Editing a minibinder against a DUF1488 protein

The target is a DUF1488 domain-containing protein from Burkholderiaceae.

Target sequence: MYRMFNPTNAGDDVGVDFDLEVNSVVQHFCVSSEAIEDLSKSEKLHGKELIDAFQKYADRISEAAQRKHGSPSNGRILLKTSDF

Starting binder: SREVLEAIAERYASPEGIRAFLEEFKKDHPEDMKKLSLDQLIEKAARMYRTEFLFEARENGATPEEMEEMKAAWREKILPAFKKIAAVELAQ

All structures and outcomes here come from computation, and none has been measured.

1. Problem: Does T51H enhance the binder's hold on the target, with the starting design as the reference? Solution: No, it reduces predicted binding. In binder helix 4, Thr51 rests against target Val14 and Glu34 and hydrogen bonds to Glu34. Histidine bonds to target Ser33 and the backbones of Asp13 and Glu34, while binder Arg47 loses its own bond to Ser33. The ring may be too bulky here despite its extra bonds, and Thr51 stays.

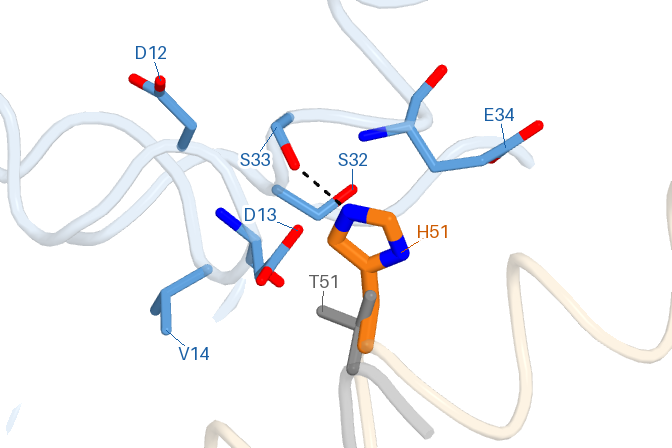
T51H beside target Asp12, Asp13, Val14, Ser32, Ser33 and Glu34, with the old side chain gray, the new one orange and target residues blue. Throughout, dashed lines are the polar contacts of just the one model drawn; the text counts only contacts that most of the models share.

2. Problem: What verdict would you give E59Q for binding the target? Solution: Neutral; predicted binding is flat. Glu59, in binder helix 4, hydrogen bonds to the backbone of target loop residue Arg76. Glutamine keeps that bond and lies against target Gly75 and Arg76, suggesting that reach and hydrogen bonding matter more than charge in this reference. The edit is not kept.

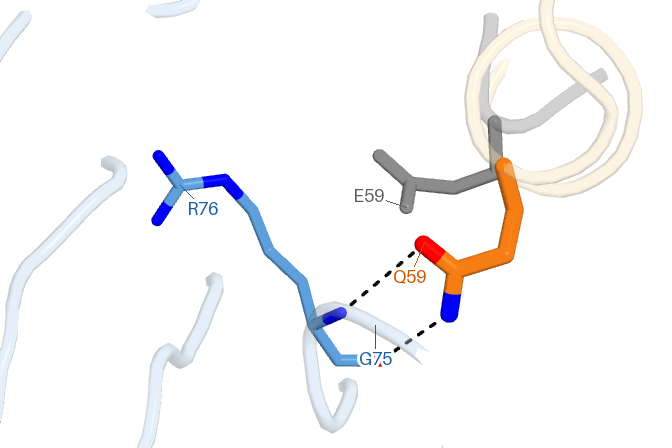
E59Q with target Gly75 and Arg76.

3. Problem: True or false: M48I would cost the binder some of its binding. Solution: False; binding is predicted to be retained. Either hydrophobic side chain at this helix 4 position leans on target Glu34. Binder Arg47 loses its bond to target Ser33, and binder Thr51 its packing against Glu34, at no evident cost. The reference keeps Met48.

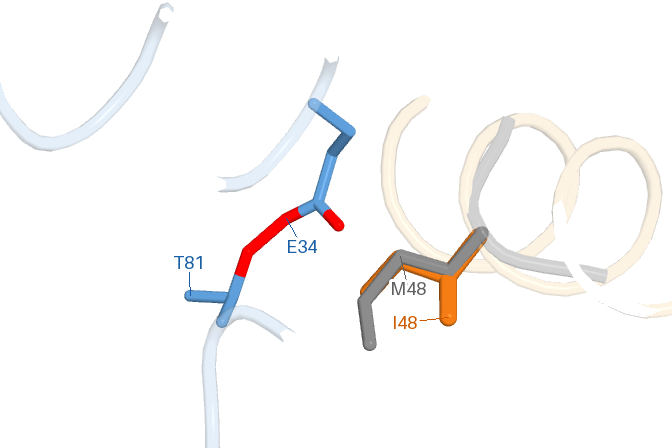
M48I with target Glu34 and Thr81.

4. Problem: Is K44R+A72K expected to increase affinity for the target? Solution: Yes, an increase is expected. Arg44 in binder helix 4 forms a salt bridge with target Asp38, just as lysine does. Position 72 in helix 5 has no lasting target contact as alanine or lysine. The contacts do not explain the gain, and neither edit can take the credit alone. Both enter the reference.

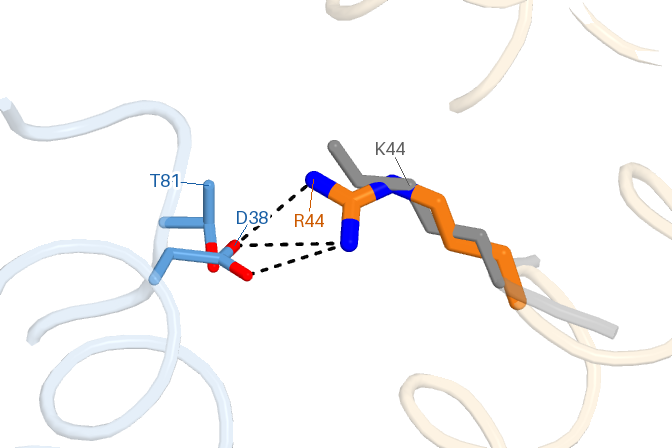
K44R with target Asp38 and Thr81.

5. Problem: Would H29N+E59D bind more weakly than the reference, or more strongly? Solution: More weakly, the prediction says. His29, in a binder loop, sits against target Thr81, a contact asparagine gives up. The shorter Asp59 loses the backbone bond to target Arg76 and only grazes that loop. Binder Arg47 gains a salt bridge to target Asp38, but it and binder Thr51 lose hydrogen bonds. Either edit could be responsible, and both are dropped.

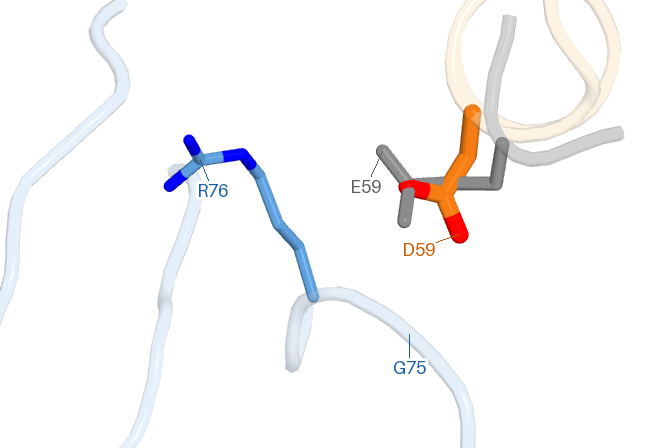
E59D with target Gly75 and Arg76.

6. Problem: Is binding preserved in the R58M+E59R design? Solution: No, it is predicted to fall. Arg58 in binder helix 4 pairs with target Asp17, though it also lies near the positive target Arg76. Methionine exchanges both interactions for contact with target Val14. Binder Arg59 loses the backbone bond to Arg76 and brings a like charge toward it. Lost bonds and repulsion are plausible causes that this pair cannot separate. The reference stands.

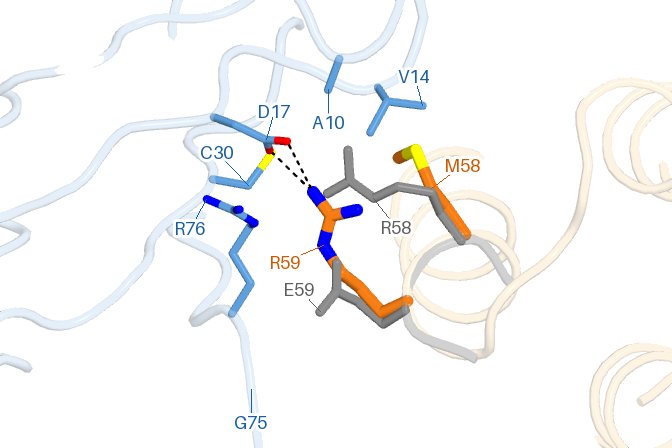
R58M+E59R with target Ala10, Val14, Asp17, Cys30, Gly75 and Arg76.

7. Problem: Does E52R enhance binding to the target? Solution: No, modelled binding is essentially unaltered. Glu52 in binder helix 4 forms a salt bridge with target Lys80. Arginine loses the bridge but still lies along the lysine, and binder Leu54 picks up contact with target Asp13. Tolerance of a charge reversal suggests that this bridge is dispensable. Glu52 remains in the reference.

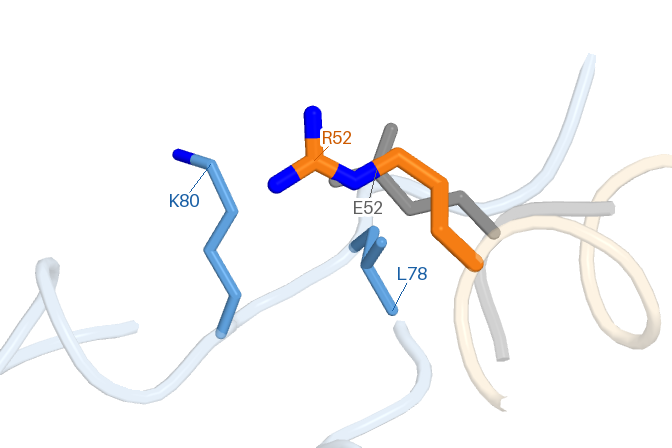
E52R with target Leu78 and Lys80.

8. Problem: What is your verdict on P64E? Solution: Neutral; computed binding stays level. Position 64, in binder helix 5, makes no persistent contact with the target as proline or glutamate, which probably explains why such different side chains fare alike. The edit is set aside.

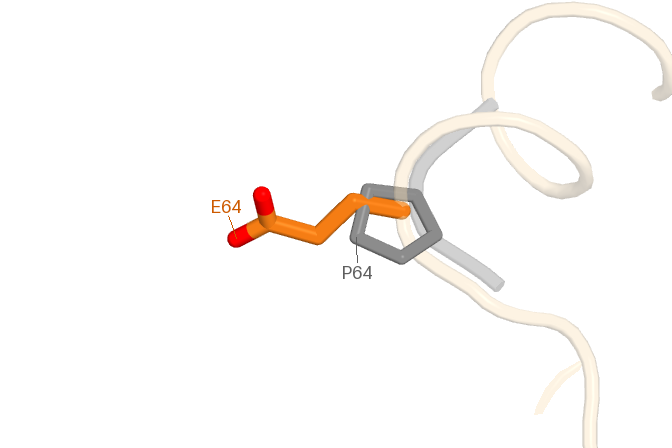
P64E, with no target residue near enough to be drawn.

9. Problem: True or false: F55Y would cost the binder some of its binding. Solution: True, and the predicted loss is large. Phe55 in binder helix 4 nestles among target Val14, Cys30, Arg76 and Leu78, a mostly nonpolar patch. With tyrosine the complex cannot be modelled reliably, so its contacts are unknown. One possibility is that the added hydroxyl finds neither room nor a bonding partner. Phe55 stays.

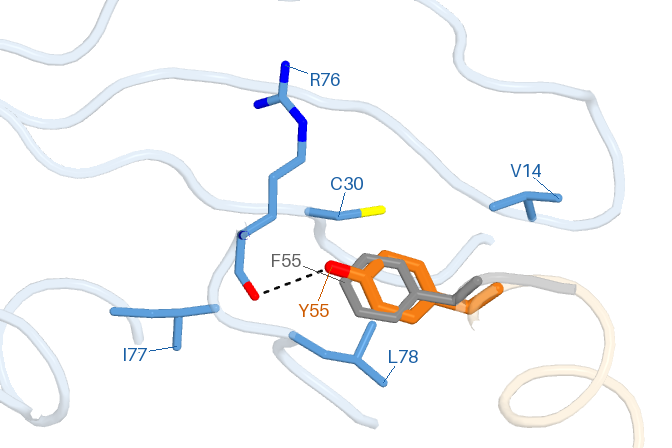
F55Y with target Val14, Cys30, Arg76, Ile77 and Leu78.

10. Problem: Is R44K+E59N expected to raise affinity? Solution: No; a decrease is expected. Restoring binder Lys44 keeps the salt bridge to target Asp38. Binder Asn59 still bonds to the backbone of target Arg76, but its packing shifts from Arg76 to neighbouring Gly75, and binder Arg50 no longer presses against target Asp13. Shorter reach at 59 may matter, although the return to lysine could also contribute. Neither edit is kept.

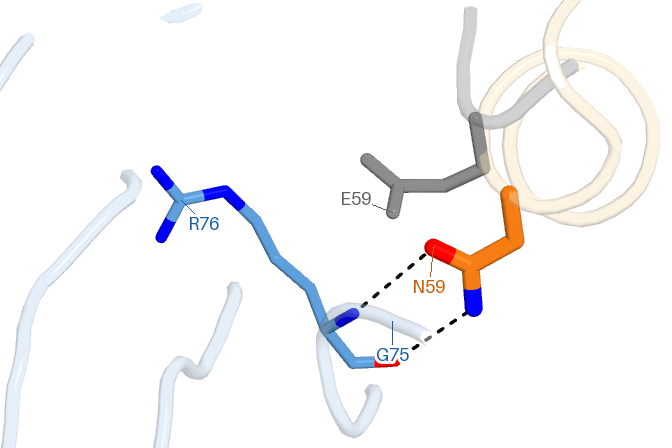
E59N with target Gly75 and Arg76.

11. Problem: Would T51S bind more weakly than the reference, or more strongly? Solution: Much more strongly, by prediction. Serine gives up threonine's contact with target Val14 and its hydrogen bond to target Glu34, merely brushing target Ser32 and Glu34. Elsewhere, binder Glu59 gains a salt bridge to target Arg76, and binder Arg58 settles against that same residue. Binder His29 shifts from target Thr81 to Ser82, while binder Arg47 loses contacts with target Ser33 and Glu34. Removing a methyl group may let helix 4 seat better against the Arg76 loop. This design becomes the reference.

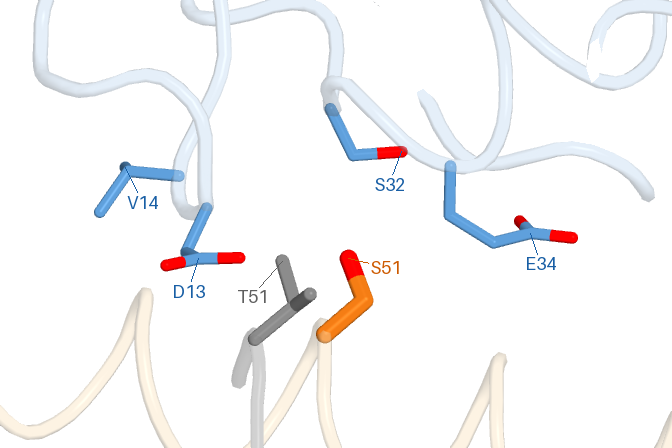
T51S with target Asp13, Val14, Ser32 and Glu34.

12. Problem: Is binding preserved with F55V? Solution: No, predicted binding drops sharply. Binder Phe55 spans target Cys30, Arg76 and Leu78, whereas valine meets target Val14 and Leu78. Binder Arg58 also shifts its packing from Arg76 to Val14, among other rearrangements. Being hydrophobic seems insufficient here without the ring's reach and flat face. The reference keeps Phe55.

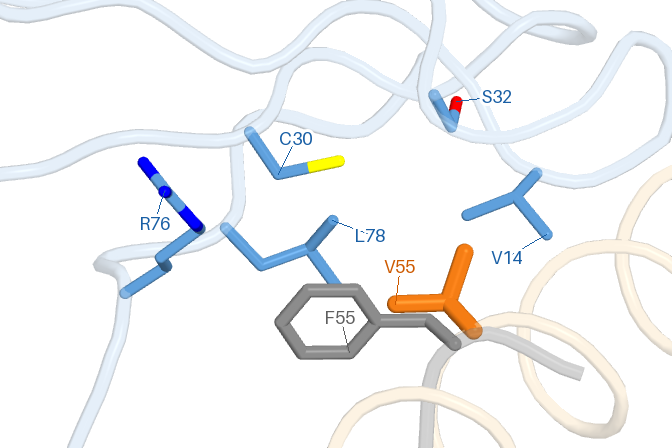
F55V with target Val14, Cys30, Ser32, Arg76 and Leu78.

13. Problem: Does K71N enhance binding? Solution: No, it reduces modelled binding. Lys71 reaches from binder helix 5 to lie against target Asp13 and form a salt bridge. The shorter, neutral asparagine hardly reaches it. Target Arg76 also loses its packing with binder Arg58 and its bridge to binder Glu59, so the lysine may help steady the wider interface. Lys71 stays.

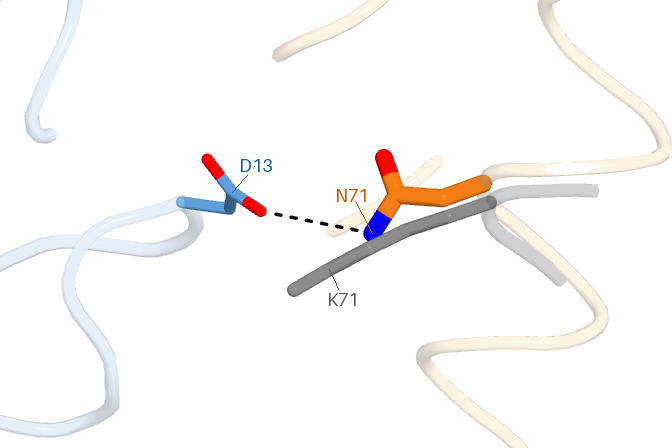
K71N with target Asp13.

14. Problem: What verdict would you give E59L? Solution: Strongly unfavourable; predicted binding goes far down. Binder Glu59 now holds target Arg76 through packing, a backbone hydrogen bond and a salt bridge. Leucine's side chain can form neither polar link and only skims target Asn74, Gly75 and Arg76. Binder Arg58 loses its packing there too. This loop appears to need a polar partner, and the edit is discarded.

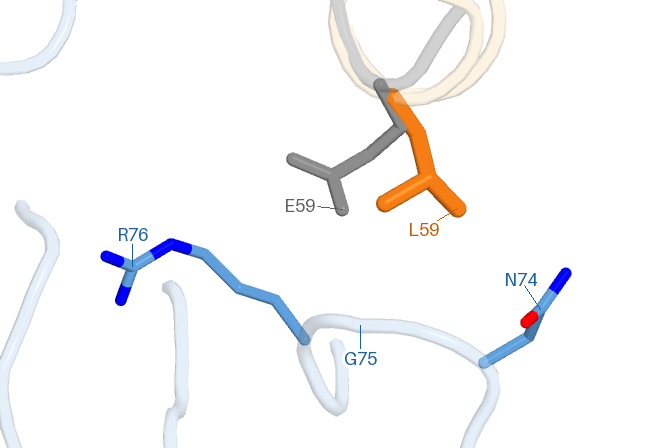
E59L with target Asn74, Gly75 and Arg76.

15. Problem: True or false: S51N+E59D would cost the binder some binding. Solution: True, a loss is predicted. Where serine makes little contact, binder Asn51 bonds to the backbones of target Asp13, Val14, Ser33 and Glu34. Binder Asp59 keeps the backbone bond to target Arg76 but loses the salt bridge and packing, and binder Arg58 stops resting on Arg76. As with T51H, extra bonds at 51 accompany a poorer result, though here either edit could be the cause. The reference is unchanged.

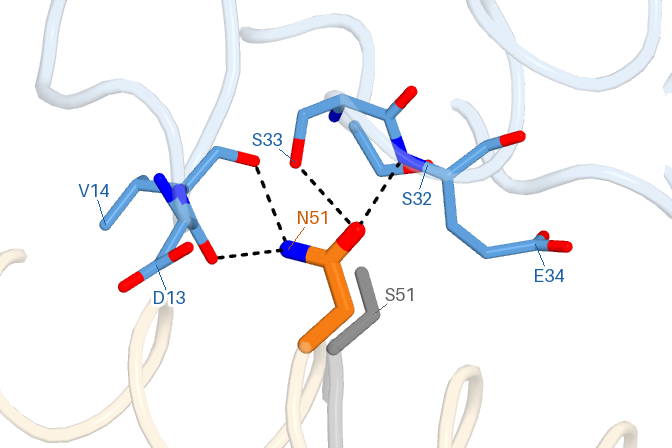
S51N with target Asp13, Val14, Ser32, Ser33 and Glu34.

16. Problem: Is F55E expected to increase affinity? Solution: No; a large decrease is expected. Of the ring's contacts with target Cys30, Arg76 and Leu78, glutamate keeps only Leu78. Target Arg76 also loses its packing with binder Arg58 and its bridge to binder Glu59. A carboxylate probably suits this largely nonpolar patch poorly, even with an arginine nearby. Phe55 is retained.

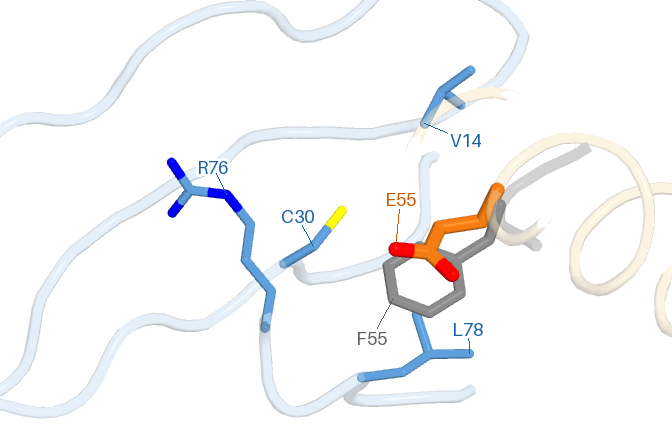
F55E with target Val14, Cys30, Arg76 and Leu78.

The best design overall carries K44R+A72K+T51S. It is predicted to bind far better than the start, and its interface is modelled with confidence.

Final binder: SREVLEAIAERYASPEGIRAFLEEFKKDHPEDMKKLSLDQLIERAARMYRSEFLFEARENGATPEEMEEMKKAWREKILPAFKKIAAVELAQ

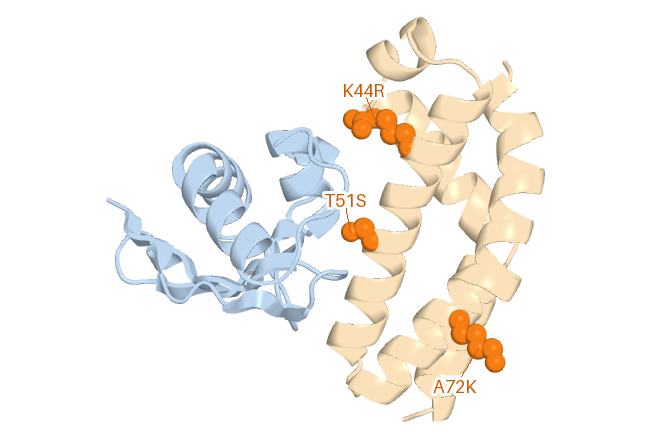
The whole final complex, with the target pale blue, the binder pale orange and side chains that differ from the start as orange spheres.

The predictions favour an interface carried mainly by binder helix 4. Position 55 needs phenylalanine against target Cys30, Arg76 and Leu78; tyrosine, valine and glutamate all fare far worse. Position 59 suits a long polar side chain that reaches target Arg76: glutamate serves, and glutamine matches it when tested alongside binder Thr51. Avoid leucine there, and treat aspartate, asparagine and arginine with caution, since they lose ground but appear only in paired edits. At 51 the predictions favour small serine over threonine, and threonine over histidine, so avoid adding bulk just to gain hydrogen bonds.

Around this core, the predictions favour positive side chains facing the target's acids. The clearest case is binder Lys71 with target Asp13. Binder Arg44, Arg47, Arg50 and Arg58 pair with target Asp38, Glu37, Asp13 and Asp17 respectively, though none is tested alone. Binder positions 48, 52 and 64 tolerate the edits tried, with no predicted gain.